# A nanobody against ribosomal protein L7, mutation by mutation

A tyrosine, sitting beside a cysteine at the end of a helix, is the landmark of this site on 50S ribosomal protein L7 from Ruminococcus. The binder is a nanobody (VHH) of 126 residues. Every structure and binding outcome here comes from a prediction model, and none from an assay.

Target sequence: MRRWNMHYRQNWQGILSICRKAGKLAMGLEPTKDAMYCGTVSGVLVASDASAKTRKEAAFYCGQAQVPCLELAFTKADFAQMIGRGSGVLAICDDGFFRKMQLLAEQEKQEPRGEA

Starting nanobody: QVQLVESGGGLVQAGGSLRLSCAASGRTFSIKTLGWFRQAPGKEREIVGAIRWSRGITYYADSVRGRVTISRDYAQNTVYLQMNSLKPEDTAVYYCAAYLRGGSGGGNPQKGYDYWGQGTQVTVSS

Numbering runs sequentially along each chain and follows no antibody scheme. At the start, all three CDR loops converge on target residues M36 to T40, while a glycine-rich part of CDR3 hydrogen-bonds to target G23 and K24. Each mutant is made from the best design so far, the working design, and compared with it.

## Y59R

Binder Y59, in CDR2, lies against target M36, Y37, G39 and A65. With Y59R, the predicted association seems to deteriorate, so tyrosine stays. The mutant has no reliable pose, but a charged side chain is plausibly a poor match for this largely nonpolar patch.

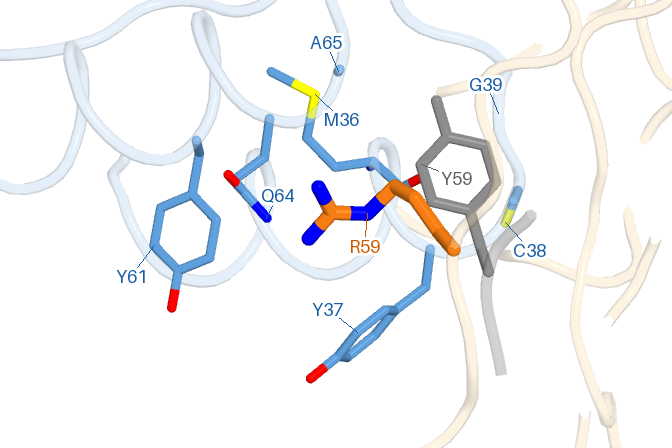
Y59R is shown with the old side chain gray, the new one orange, and target residues including M36, Y37 and A65 blue. Dashes in these pictures mark polar contacts in a single prediction; only those that persist from model to model count as bonds in the text.

## G105Y

G105, in the binder's CDR3, only grazes target G23 and K24. Taken alone, the G105Y mutant may well bind as tightly as the working design, by prediction, and it is not kept. The tyrosine rests against target A26 and A35 and hydrogen-bonds to the backbone of P31, while its main chain bonds to that of G23. These added contacts bring no evident gain.

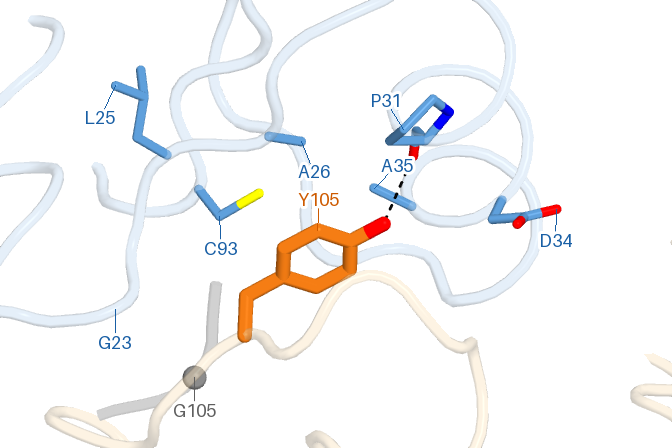
G105Y is shown with target G23, A26, P31 and A35.

## G105F

G105F puts a ring without a hydroxyl on the same glycine, near target G23 and K24. When it is introduced, the modelled complex is about as tight as before, and glycine stays. The phenylalanine meets target A26 and C93 and makes the main-chain bond to G23, but binder G103 loses its bond to target K24. Gain and loss may cancel.

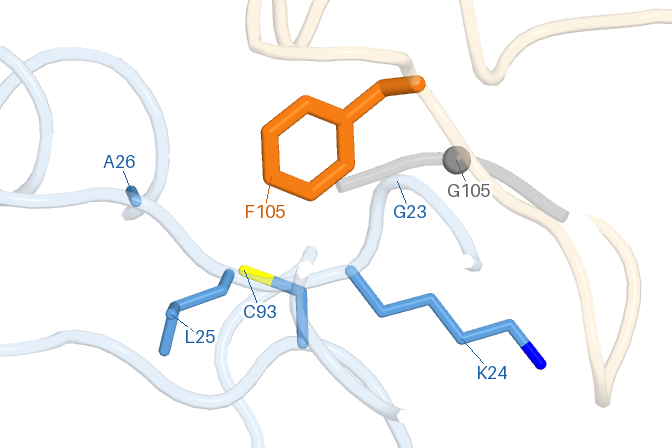
G105F is shown with target G23, K24, A26 and C93.

## T33H

Binder T33, in CDR1, sits against target G39 and hydrogen-bonds to its backbone. Introducing T33H is predicted to lower binding, and it is dropped. No trustworthy pose emerges, though an imidazole may be too bulky so close to the target's main chain.

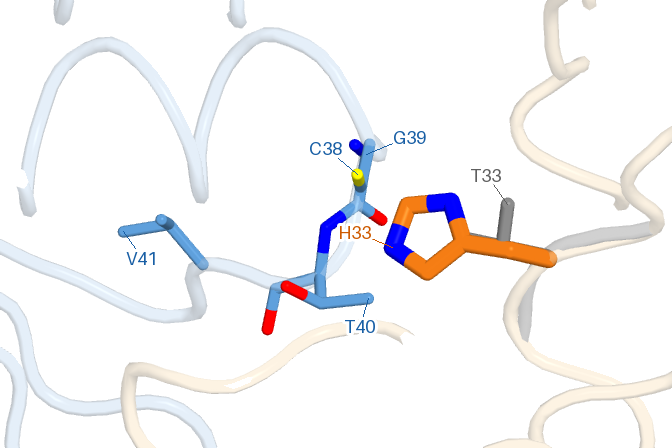
T33H is laid onto the earlier design's pose, beside target C38, G39 and T40.

## T33V

T33V keeps the shape of the threonine at target G39 but swaps its hydroxyl for a methyl. Once it is made, the binder is expected to grip more loosely than the working design, so T33 remains. The pose is again uncertain. Since valine is nearly the same size, the missing hydrogen bond is the likely cost.

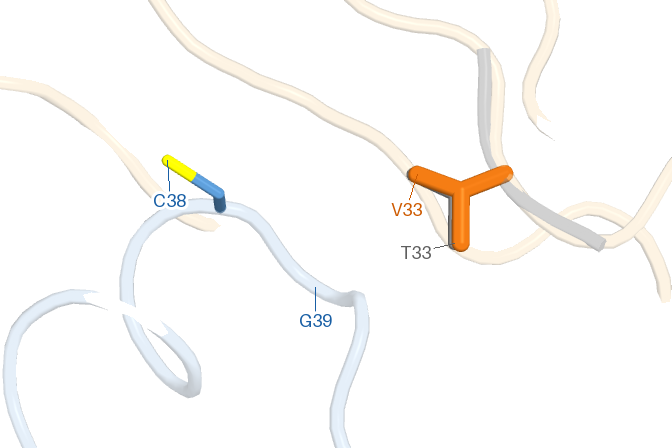
T33V is laid onto the earlier design's pose, beside target C38 and G39.

## R52P

Binder R52, in CDR2, brushes target G39, V41 and V67. Predicted binding after R52P is tentatively reduced, and the mutation is left behind. The model cannot place this mutant with confidence. With so little contact to lose, I suspect the proline itself, which removes an amide hydrogen and constrains the loop.

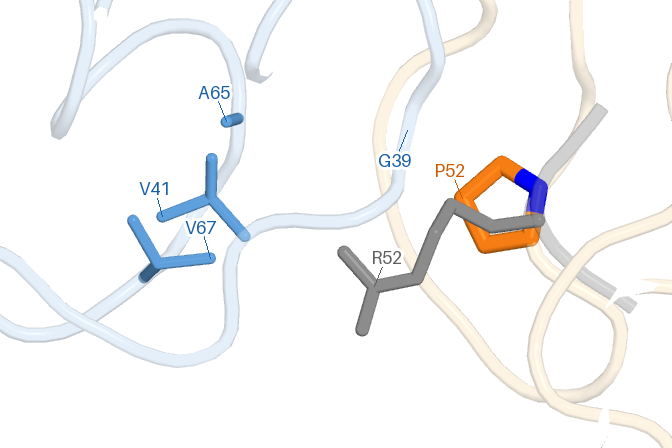
R52P is shown with target G39, V41, A65 and V67.

## Y59L

Y59L returns to the binder tyrosine that covers target M36, Y37, G39 and A65. With this mutation, the computed association seems to improve, and the mutant becomes the working design. Leucine keeps target M36, Y37 and A65, and trades G39 for Q64. Read alongside the arginine result, this suggests a patch that prefers a compact hydrophobic side chain and has no need of a ring.

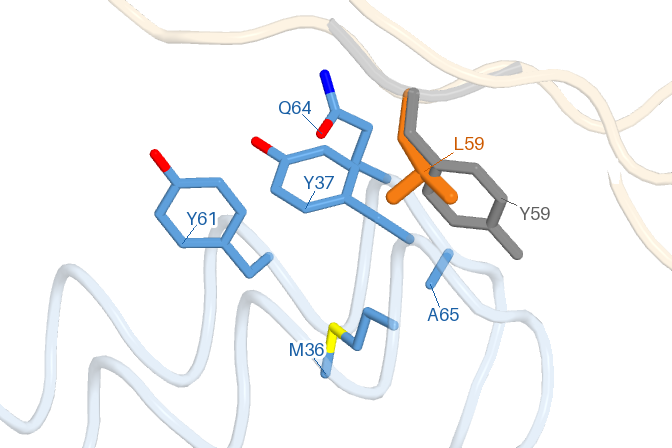
Y59L is shown with the old binder laid onto the new pose, among target M36, Y37, Q64 and A65.

## R55H

Binder R55, in CDR2, makes only glancing contact with target Q66. The R55H mutant may well bind less tightly than the working design in the model, so arginine stays. Histidine finds no lasting contact. Its shorter reach could matter, although so faint an original contact explains little.

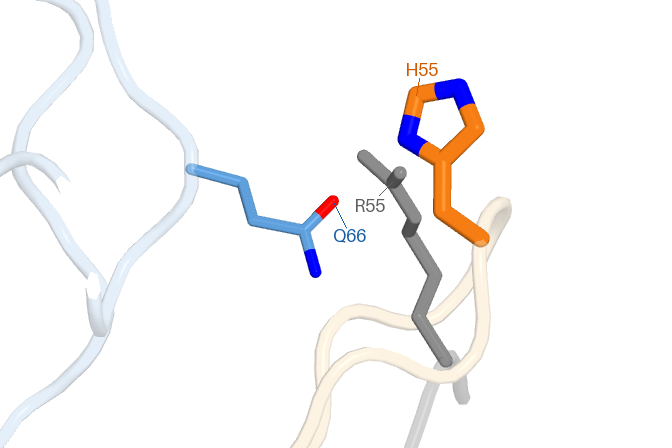
R55H is shown with target Q66.

## Y113S

In the working design, Y113 of CDR3 leans on target C38 and hydrogen-bonds to the backbone of Y37. When Y113S is introduced, the predicted complex is weaker, and the mutation is discarded. Serine holds no steady contact, and binder G107 loses its main-chain bond to target G23. Serine has a hydroxyl too, but is probably too short to deliver it.

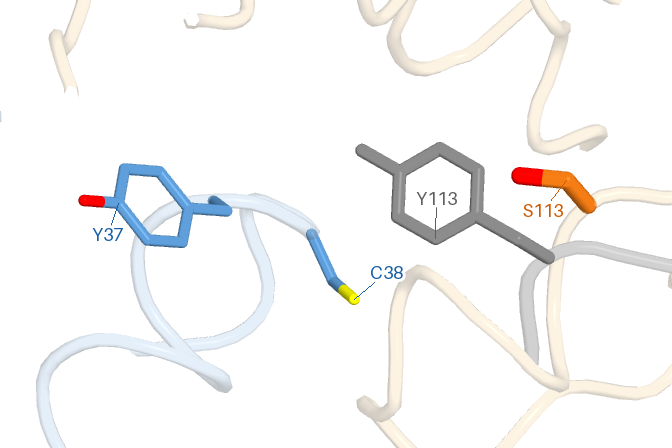
Y113S is shown with target Y37 and C38.

## Y99H

Binder Y99, also in CDR3, spans target C38 and T40. Introducing Y99H is expected to lower binding, so tyrosine is retained. Histidine keeps T40 but loses C38, and the bond from binder G107 to target G23 goes again. The smaller, more polar ring seems to cover this surface less well.

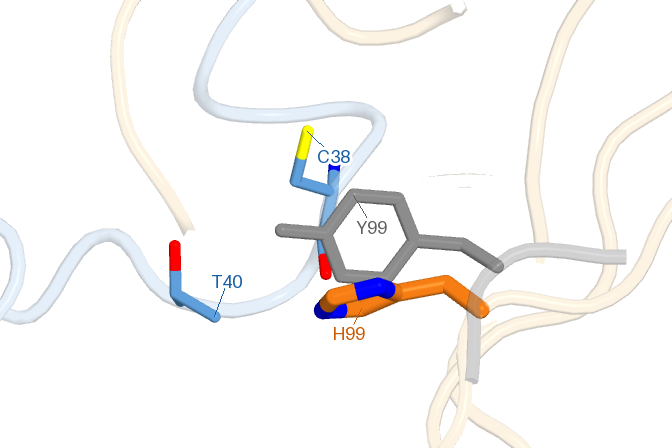
Y99H is shown with target C38 and T40.

## Y113L

Y113L puts an aliphatic side chain where the binder's tyrosine meets target C38 and the Y37 backbone. Once it is made, the binder is predicted to grip far more loosely than the working design, and Y113 stays. There is no dependable pose to inspect. Neither a small hydroxyl nor hydrophobic bulk substitutes here, which suggests that the position needs ring and hydroxyl together.

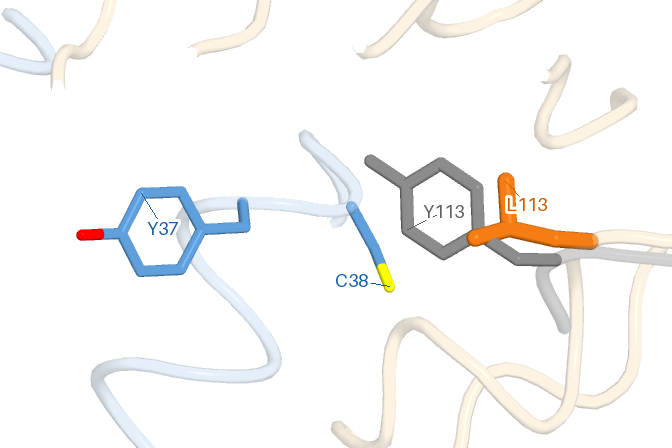
Y113L is shown with target Y37 and C38.

## K32T

Binder K32, in CDR1, skims target C38, G39 and T40. Computed binding after K32T is tentatively reduced, so lysine remains. The mutant's placement is unresolved, and such light contacts do not account for the loss. A β-branched residue might alter the loop next to binder T33.

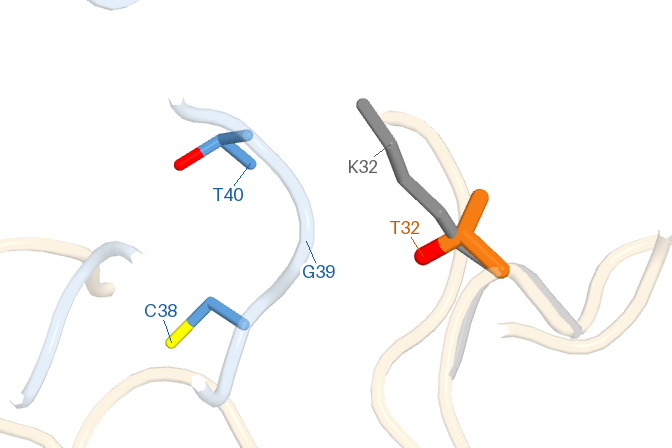
K32T is laid onto the earlier design's pose, near target C38, G39 and T40.

## N108T

Binder N108, in CDR3, has no persistent contact with the target. With N108T, the predicted association seems to improve greatly, and the mutation joins Y59L in the working design. Threonine only just reaches target D34 and C38, so direct contacts hardly explain the gain; perhaps it steadies a flexible loop. The bond from binder G107 to target G23 is lost here too, which argues against blaming that loss alone for Y113S or Y99H.

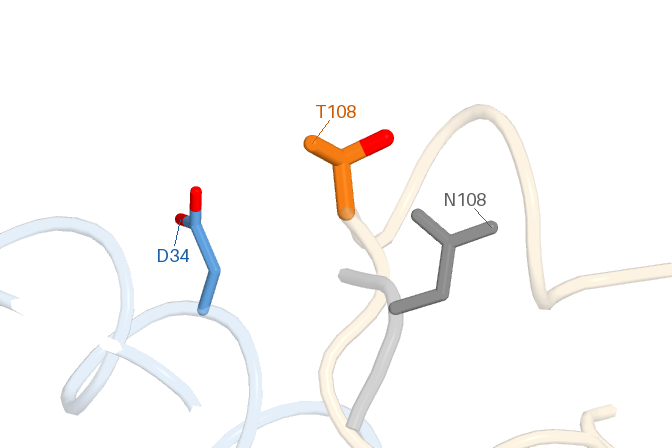
N108T is shown with the old binder laid onto the new pose, beside target D34.

## G107I

Binder G107 now lies in loose contact with target D34, A35 and C38. Taken alone, the G107I mutant may well bind more tightly than the working design, by prediction, and it is carried forward. Isoleucine settles against target A26 and C93, probably burying nonpolar surface that glycine cannot. Phenylalanine at binder position 105 reaches the same pair without benefit in the starting design, so side-chain shape or loop context may matter.

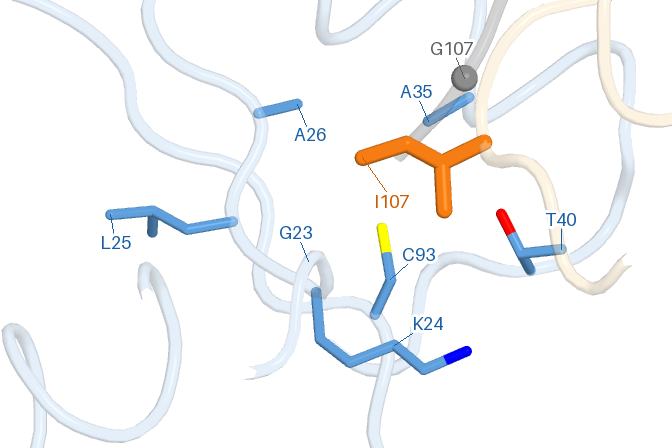
G107I is shown with target G23, A26, A35 and C93.

## D114E

Binder D114, late in CDR3, makes no stable contact with the target. When D114E is introduced, the modelled complex is no different in strength, and aspartate stays. Glutamate does not engage the target either, and a neutral result is reasonable when the charge is conserved.

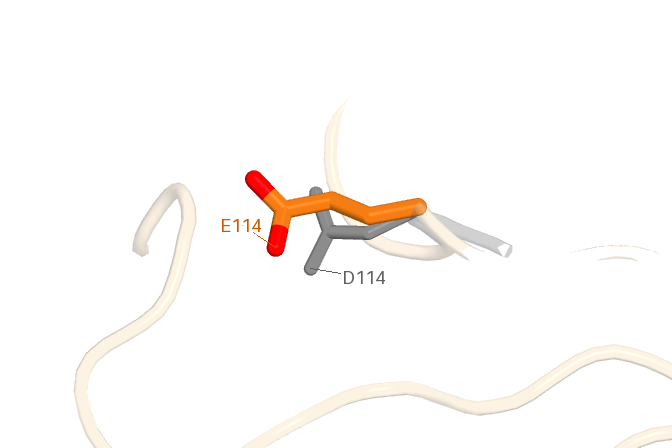
D114E is shown with no target residue close enough to draw.

## R52N

In the working design, binder R52 now rests on target G39. Introducing R52N is predicted to leave binding intact, and the mutation is not adopted. Asparagine has no regular contact with the target, so the arginine's contact looks dispensable. That fits a backbone explanation for R52P, although the two mutants have different backgrounds.

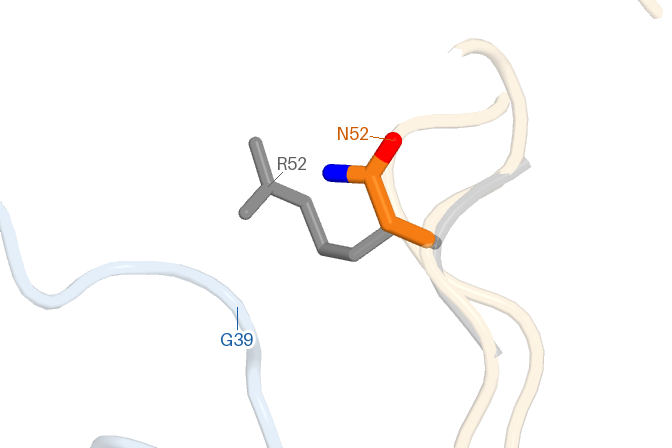
R52N is shown with target G39.

## The design with Y59L/G107I/N108T

The best design overall carries Y59L/G107I/N108T. It is predicted to bind far better than the starting nanobody, with a confidently modelled interface.

Final nanobody: QVQLVESGGGLVQAGGSLRLSCAASGRTFSIKTLGWFRQAPGKEREIVGAIRWSRGITLYADSVRGRVTISRDYAQNTVYLQMNSLKPEDTAVYYCAAYLRGGSGGITPQKGYDYWGQGTQVTVSS

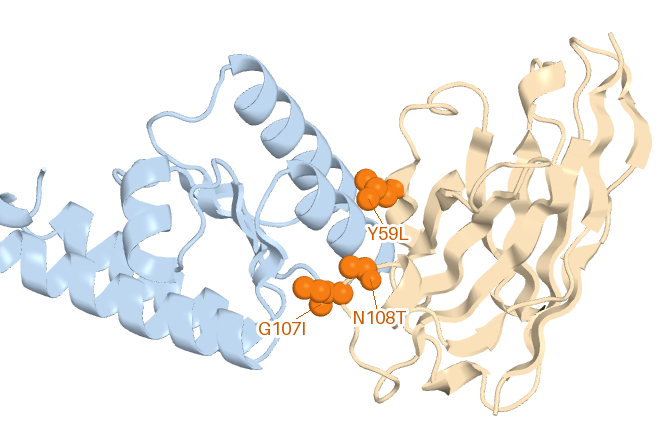
The final complex is shown with the target pale blue, the binder pale orange, and the side chains of Y59L/G107I/N108T as orange spheres.

## What this target wants

The predictions favor a binder that wraps the helix end at target Y37 and C38 and offers hydroxyls to its backbone. In the final model, binder T33 bonds to the C38 backbone and binder Y113 to that of Y37, while the ring of binder Y99 covers target C38 and T40.

On either side, they favor branched aliphatic residues: leucine at binder position 59 against target M36, Y37, Y61 and Q64, and isoleucine at binder 107 against target A26 and C93. Threonine at binder 108 gives a large predicted gain despite scant contact. Binder K32 is worth keeping, as is R55, which ends up hydrogen-bonded to target Q66. Framework contacts also appear, including a salt bridge from binder D62 to target K33, but no mutant tests them.

On the binder, the predictions disfavor arginine at 59, proline at 52, histidine or valine at 33, and smaller replacements for the tyrosines at 99 and 113. They show no benefit from aromatic rings at 105, so extra contact alone is a poor guide to predicted binding.